Side-chain changes in a minibinder against a RidA family protein

A surface that mixes charged helical side chains, hydrophobic groups and exposed backbone poses a chemical problem: a binder must displace water from it while compensating the polar groups it covers. Here the surface belongs to a RidA family protein from the Bacteroidota/Chlorobiota group, and the binder is an 88-residue miniprotein. All structures and binding outcomes are computed from predicted complexes, not measured.

Target sequence: MKSTFSLLSIVFLLAGCAASRQYFTDEKVIGPYTPAVRVGDVLYASGQIAMKPGTTELAGDDIEIQVRQVMENIKAVLARAGATMDDVVQCTVYLKDMKDFAKMNQIYGSYFAAGRAPTRTTVEVSNLPRNARVEITAVAHK

Starting binder sequence: NSSSAAGSLNPNGELYTEAEKKAMKAELDVLFGIYGVKNERYAELQAESRERGDEEPTEDEKQIPKEIDAVAKIIRAKFEVYLAALHQ

The predicted pose of the binder on its target:
């Protein structure tokens, strides 16, 4: 009989390959969602609208103001999990009106190094929470 | 004068005037234009490089993303000042 790397060793190796999962909660979140969840090296951030930190008020009506606030909110969520905008590999952009696309791009793009922006999908939707003009989700890999 | 809202004051220690806020927005619009032109130029250079089958970026292809990043940094900094002025 050989060995020997017993069933216990095999079980330990399989358990050791399972990705860890960490929830980055926020006591001010109202609703059944978590601001960010890390699974192994991947961080999934909830979509952000332009709510001013610590409030339920949008930062303003202007798309440029809203995109800036969304990107700062994403940056803050990532920072709580030890990640930066440079770690972002994927974004999804939801616009209430596709006519905002060019102005959204200008602010959005300034948050990423040239030639190193994450993958992206942009779509127009009928409505967003609190009548926001933009919502953006991000996935980061550290 | 206006109440003392929390926020940024101009270099003289006073609230930003409407003329100053208008000038800030005009400057930002110019910077957004520059940013857009540089990004279009970068896309053109990348397309030309792909057509040539280049294995290495040209000097222009190496330089223009640095210029784009510099403009982006300036835009973000000035946009913060502008927002502070709007919320004074």
């Amino acid at each position: 009989m050989k060995s020997t790397f017993s069933l216990l060793s095999i079980v330990f190796l399989l358990a050791g390959c399972a990705a860890s999962r960490q929830y980055f909660t926020d006591e001010k979140v109202i609703g059944p969602y978590t601001p960010a969840v890390r699974v192994g090296d991947v961080l999934y951030a909830s979509g952000q609208i332009a709510m001013k930190p610590g409030t339920t008020e949008l930062a303003g009506d202007d798309i440029e103001i809203q995109v800036r606030q969304v990107m700062e909110n994403i940056k803050a969520v990532l920072a709580r999990a030890g990640a930066t905008m440079d770690d972002v590999v994927q974004c999804t952009v939801y616009l209430k009106d596709m006519k905002d696309f060019a102005k959204m791009n200008q602010i959005y793009g300034s948050y990423f190094a040239a030639g190193r922006a994450p993958t992206r999908t942009t779509v127009e939707v009928s409505n967003l929470p609190r009548n926001a003009r933009v919502e953006i989700t991000a996935v980061a890999h550290k | 004068n206006s109440s003392s809202a929390a926020g940024s004051l101009n270099p003289n220690g006073e609230l930003y005037t409407e003329a100053e806020k208008k000038a800030m927005k005009a400057e930002l619009d110019v910077l957004f234009g520059i940013y857009g032109v540089k990004n279009e130029r970068y896309a053109e250079l990348q397309a030309e490089s792909r057509e040539r089958g280049d294995e290495e970026p040209t000097e222009d292809e190496k330089q223009i993303p640095k210029e784009i990043d510099a403009v982006a940094k300036i835009i973000r900094a000035k946009f913060e000042v502008y927002l502070a002025a709007l919320h004074q």

The binder starts with two helices against the target. On the first, Lys25 forms a salt bridge with target Glu64, Phe32 lies against target Gln106 and Ile107, and Tyr35 and Tyr42 meet the target segment from Gly109 to Ala114. On the second, Ile68, Asp69, Ala72 and Arg76 follow that same segment, while Phe79, Glu80 and Leu83 face the target helix bearing Arg68. Each step mutates the binder and is compared with the best design so far.

The first step is Asp69Met, and predicted affinity decreases sharply. Binder Asp69 hydrogen bonds to the backbone of Ala114 in a target loop, whereas the methionine variant has no reliably predicted binding position. A largely nonpolar side chain is probably a poor partner for this backbone. Aspartate stays.

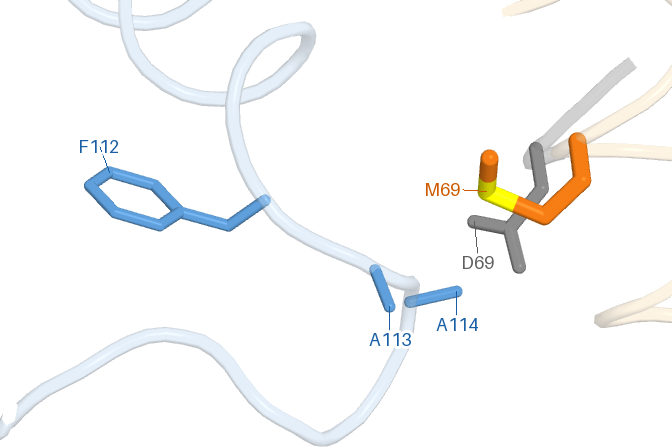
Asp69Met is overlaid on the earlier design's pose, with the old side chain gray, the new one orange and target Phe112, Ala113 and Ala114 blue. Dashes in these pictures mark polar contacts in a single prediction; the text counts only contacts that most of the models share.

With Asp69Trp, predicted affinity also decreases greatly, and the binder cannot be placed with confidence. The bulky indole has no oxygen to accept a hydrogen bond, so it plausibly shares methionine's difficulty at target Ala114.

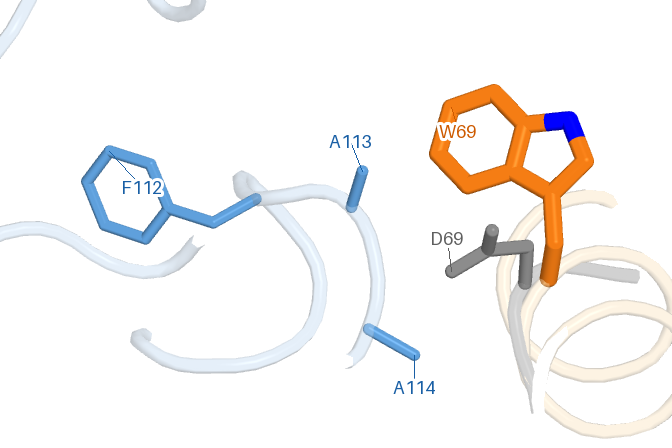
Asp69Trp is superimposed on the earlier pose beside target Phe112, Ala113 and Ala114.

Tyr35Phe, on the first helix, increases predicted affinity. The tyrosine hydrogen bonds to the backbone of target Gly109 and Ser110, and phenylalanine, which lacks only the hydroxyl, rests against the same residues. Those hydrogen bonds may not repay the cost of taking the hydroxyl out of water. Phe35 is carried forward.

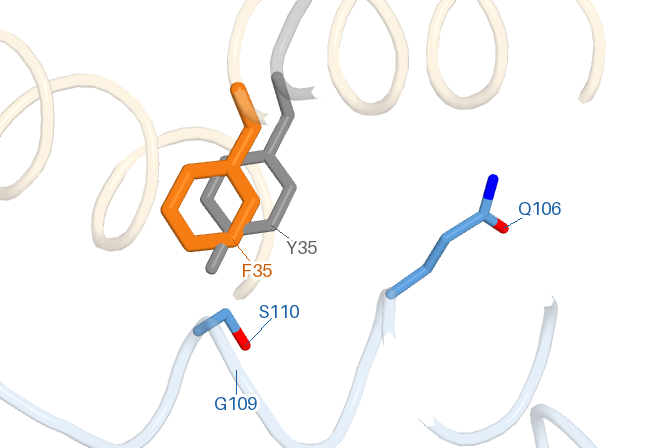
Tyr35Phe is shown with target Gln106, Gly109 and Ser110.

On the second helix, Ala72Glu brings a large decrease in predicted affinity. The alanine methyl touches target Ser110, but the glutamate variant yields no dependable model of the complex. One possible reason is that a carboxylate is unwelcome near the backbone carbonyls at the end of this target helix.

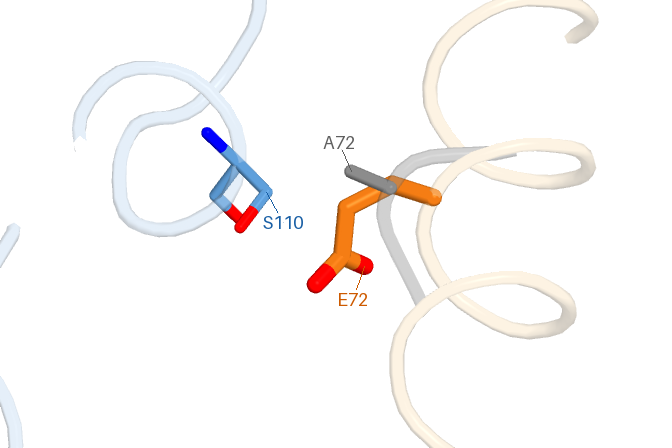
Ala72Glu is laid onto the earlier pose next to target Ser110.

Further along that helix, Glu80Gln decreases predicted affinity steeply. Binder Glu80 forms a salt bridge with target Arg68, although it also lies near the negative target Glu72. Glutamine keeps the shape without the charge, and the binder's placement becomes uncertain, suggesting that the attraction outweighs the repulsion in this design.

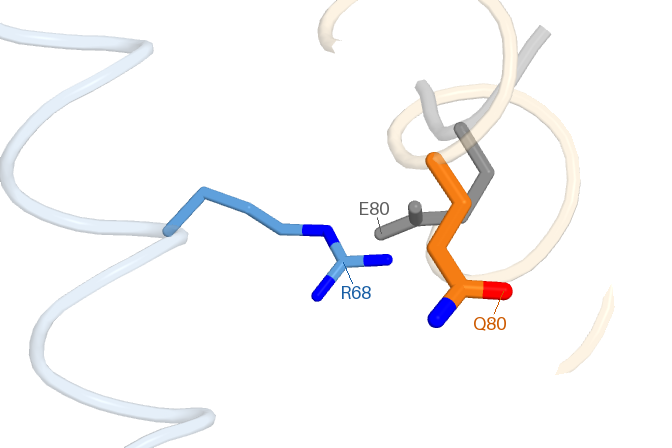
Glu80Gln appears with target Arg68.

When Glu80Arg reverses the charge, predicted affinity again decreases by a wide margin. Arginine could in principle pair with target Glu72, but no trustworthy arrangement emerges. Loss of the salt bridge to target Arg68 would account for both results at this position, and Glu80 is retained.

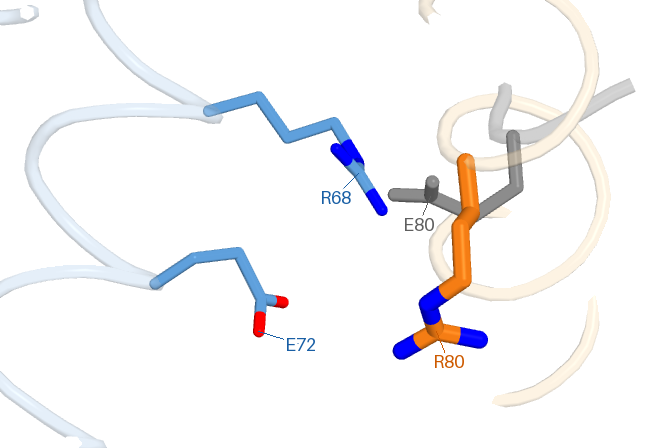
Glu80Arg is drawn with target Arg68 and Glu72.

The next step, Tyr42Ser on the first helix, strongly decreases predicted affinity. The tyrosine leans against target Ala114, whereas the much shorter serine makes no persistent contact with the target. That loss alone hardly explains so large an effect; the ring may also support the binder's own structure.

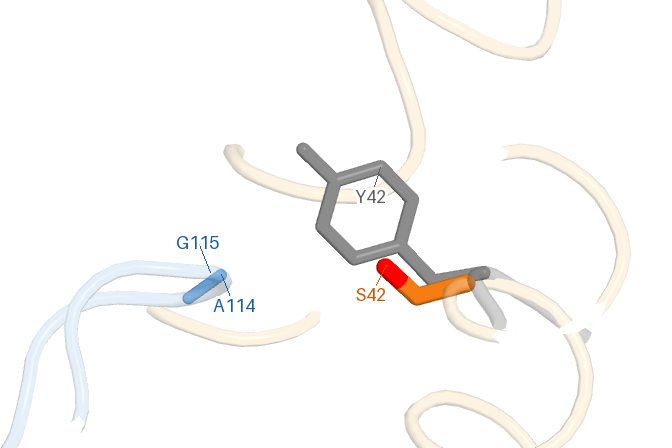
Tyr42Ser is shown near target Ala114 and Gly115.

For Phe79His, on the second helix, the result is a large decrease in predicted affinity. In the best design so far, the phenyl ring contacts target Glu64, Ile65, Arg68 and Ile107; with histidine, the binding geometry is unresolved. A more polar, mostly neutral ring may weaken this packing without supplying a charge pair in return.

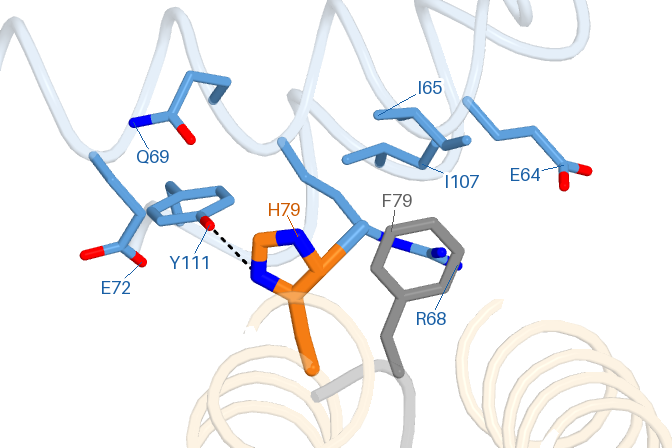
Phe79His is shown among target residues including Glu64, Ile65, Arg68 and Ile107.

Arg76Tyr decreases predicted affinity severely. From the second helix, the arginine hydrogen bonds to the backbone of target Ser110 and lies along target Ser110 and Tyr111. The tyrosine variant has no well-defined bound position, perhaps because a rigid, neutral ring cannot reproduce the flexible reach and charged tip of arginine.

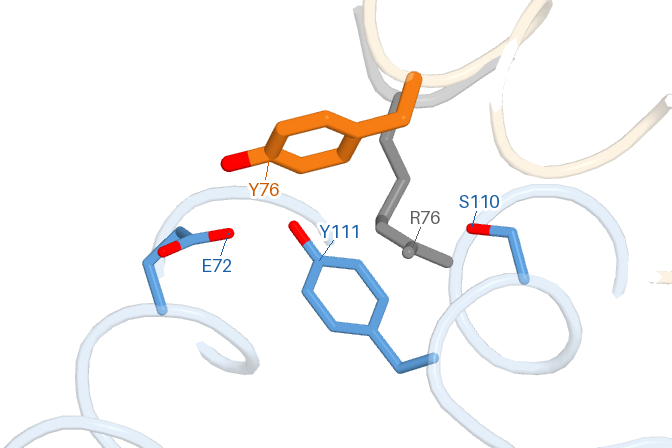
Arg76Tyr is overlaid on the earlier pose with target Glu72, Ser110 and Tyr111.

With Ala72Arg, predicted affinity increases. Arginine preserves alanine's contact with target Ser110 and extends to target Phe112, touching it and hydrogen bonding to its backbone. A long hydrogen bond donor seems to suit backbone carbonyls that glutamate could not satisfy.

Binder Arg76 also changes partners: it gives up its bond to the target Ser110 backbone and gains a salt bridge with target Glu72 and a hydrogen bond to target Tyr111, while approaching the positive target Arg68. Binder Phe79 loses contact with target Ile65. The benefit may therefore come partly from this rearrangement. The best design so far becomes Tyr35Phe+Ala72Arg.

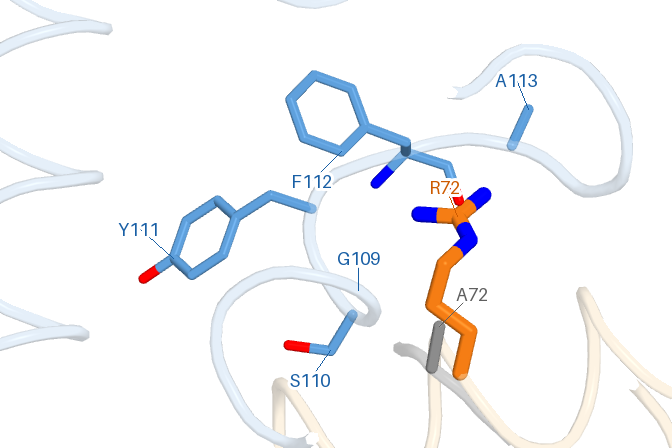
Ala72Arg is shown along the target segment from Gly109 to Ala113.

Phe79Asp then increases predicted affinity. The ring's contacts with target Glu64, Arg68 and Ile107 give way to packing and a salt bridge with target Arg68 alone. A full negative charge plausibly offers the compensation that histidine lacks, although histidine is tested only in a design without Arg72.

Elsewhere, binder Phe32 gains contact with target Ser110, and binder Asp69 and Arg72 both reach target Ala113. Binder Arg76 no longer sits near the like charge of target Arg68 or packs against target Ser110. Binder Tyr42 parts from target Ala114, so that contact appears dispensable here. Asp79 joins the retained mutations.

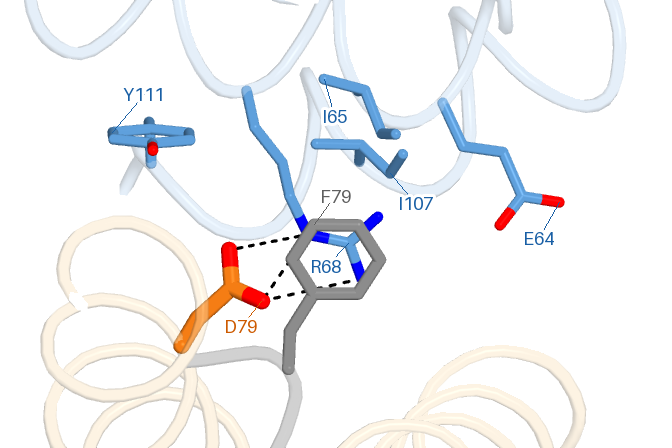
Phe79Asp appears with target Glu64, Ile65, Arg68, Ile107 and Tyr111.

Asp69Asn leaves predicted affinity essentially unchanged. Like aspartate, asparagine touches target Ala113 and hydrogen bonds to the target Ala114 backbone, and a new salt bridge between binder Glu80 and target Lys75 brings no evident net gain. Together with the methionine and tryptophan results, this suggests that position 69 needs a compact hydrogen bond acceptor more than a charge. Asp69 remains.

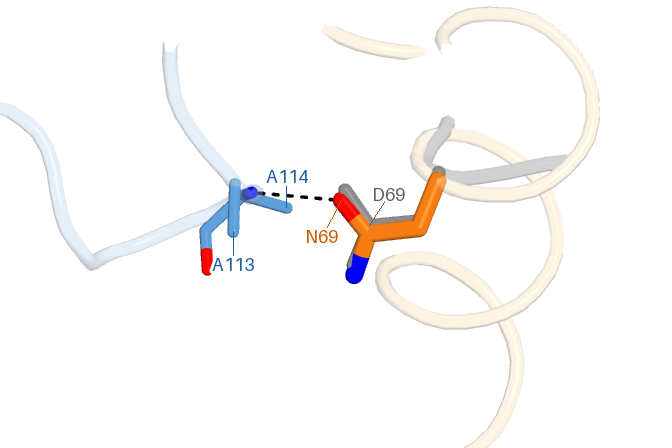
Asp69Asn is drawn beside target Ala113 and Ala114.

After Arg72Lys, predicted affinity decreases. Lysine still touches target Ser110, but lacks arginine's contacts with target Phe112 and Ala113, including the hydrogen bond to the Phe112 backbone. Because both side chains are positive, the length and broad guanidinium group of arginine probably make the difference, and Arg72 is kept.

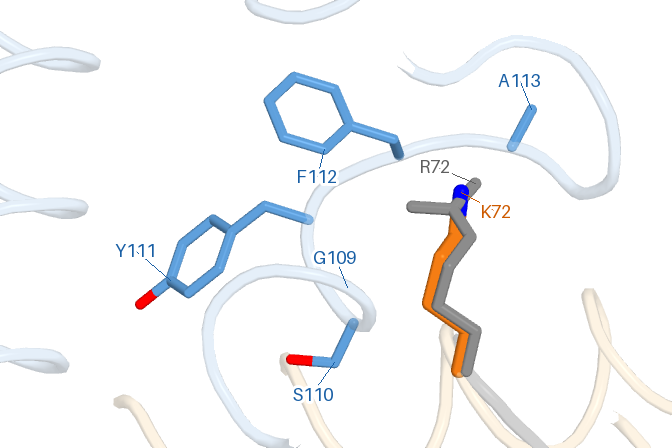
Arg72Lys is shown with target Gly109, Ser110, Tyr111, Phe112 and Ala113.

Back on the first helix, Phe35Gln decreases predicted affinity. The ring covers target Gly109 and Ser110, whereas glutamine reaches only Ser110. That target serine also loses contact with binder Phe32 and regains packing with binder Arg76. A flexible polar side chain seems to cover this shallow patch less well than a flat hydrophobic one.

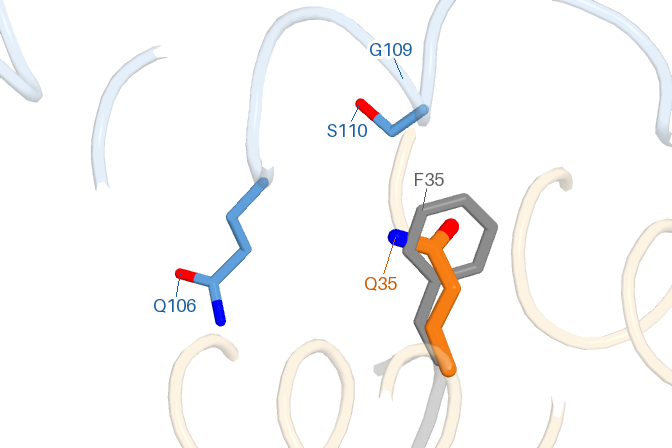
Phe35Gln appears beside target Gln106, Gly109 and Ser110.

One helical turn away, Phe32Asp causes a large decrease in predicted affinity. The phenyl ring's packing against target Gln106, Ile107 and Ser110 is replaced by a salt bridge with target Arg68, and binder Tyr82 loses its contact with that arginine. The new charge pair probably cannot make up for the lost hydrophobic cover, particularly as binder Asp79 already engages the same partner.

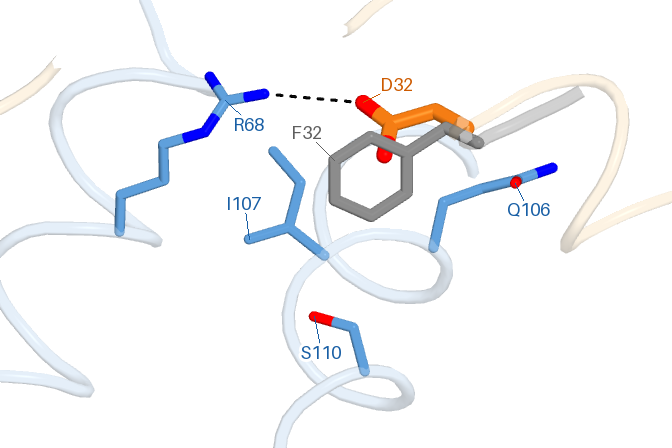
Phe32Asp is shown with target Arg68, Gln106, Ile107 and Ser110.

With the charge reversal Arg76Glu, predicted affinity decreases sharply. Arginine pairs with target Glu72, hydrogen bonds to target Ser110 and Tyr111, and lies against that tyrosine. Glutamate trades all of this for a salt bridge with target Lys75, while binder Arg72 loses touch with target Ala113. As with the tyrosine substitution, the likely cost is the loss of a long, positive hydrogen bond donor.

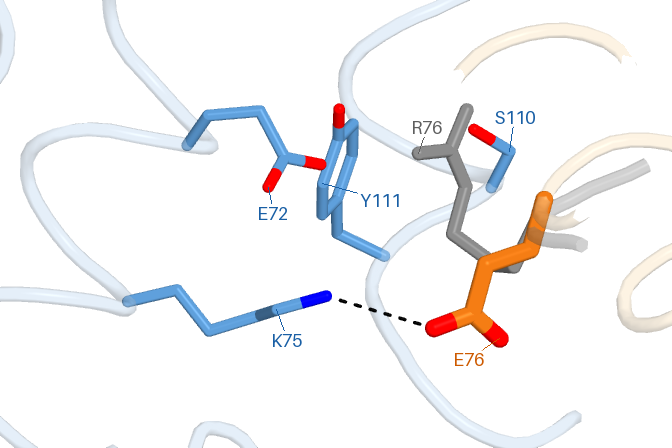
Arg76Glu is drawn with target Glu72, Lys75, Ser110 and Tyr111.

Phe35Trp gives about the same predicted affinity. The indole covers target Gly109 and Ser110 as the phenyl ring does, and binder Arg72 adds a hydrogen bond to the target Ser110 backbone. The patch appears to accommodate a larger ring without rewarding it, so Phe35 stays.

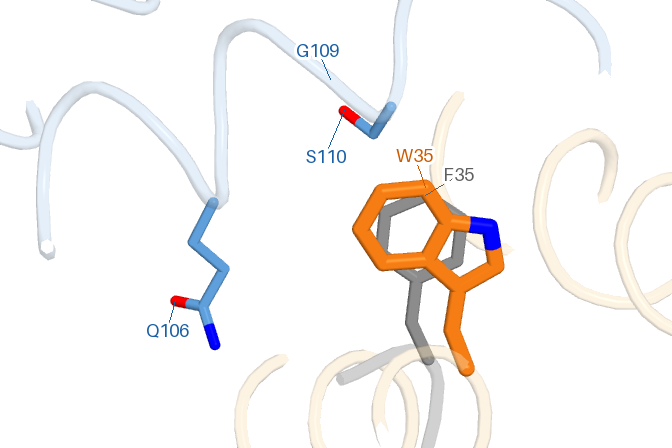
Phe35Trp is shown next to target Gln106, Gly109 and Ser110.

The best design overall is Tyr35Phe+Ala72Arg+Phe79Asp. Its predicted affinity is far higher than that of the starting binder, and its interface is modelled with confidence.

Final binder sequence: NSSSAAGSLNPNGELYTEAEKKAMKAELDVLFGIFGVKNERYAELQAESRERGDEEPTEDEKQIPKEIDAVRKIIRAKDEVYLAALHQ

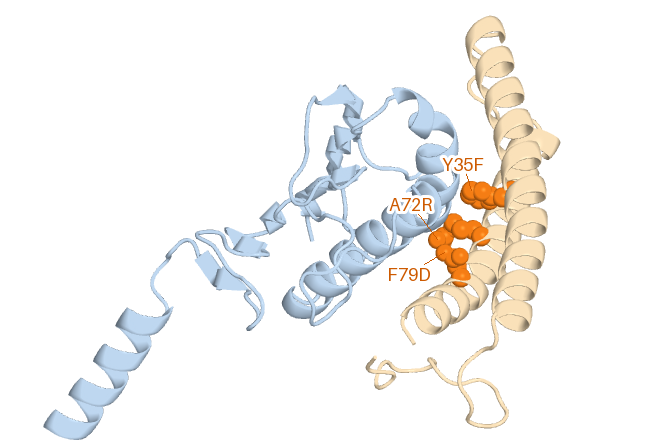
The whole final complex is shown with the target pale blue, the binder pale orange and the side chains that differ from the start as orange spheres.

On the binder's first helix, the predictions favor hydrophobic rings: phenylalanine at 32 over target Gln106, Ile107 and Ser110, and phenylalanine or tryptophan at 35 over target Gly109 and Ser110. On the second, they favor well-placed polar groups: aspartate or asparagine at 69 for the target Ala114 backbone, arginine at 72 for the target Phe112 backbone, arginine at 76 for target Glu72, Ser110 and Tyr111, and aspartate at 79 for target Arg68. Binder Lys25, Ile68, Tyr82, Leu83, Leu86 and His87 also contact the target, but their preferences are untested.

The predictions also favor keeping binder Tyr42 and Glu80, whose replacement is costly in an earlier design even though neither is a steady contact in the final one. They disfavor large nonpolar side chains at 69, acidic ones at 32, 72 or 76, tyrosine or glutamine at 35, lysine in place of arginine at 72, tyrosine at 76 and histidine at 79.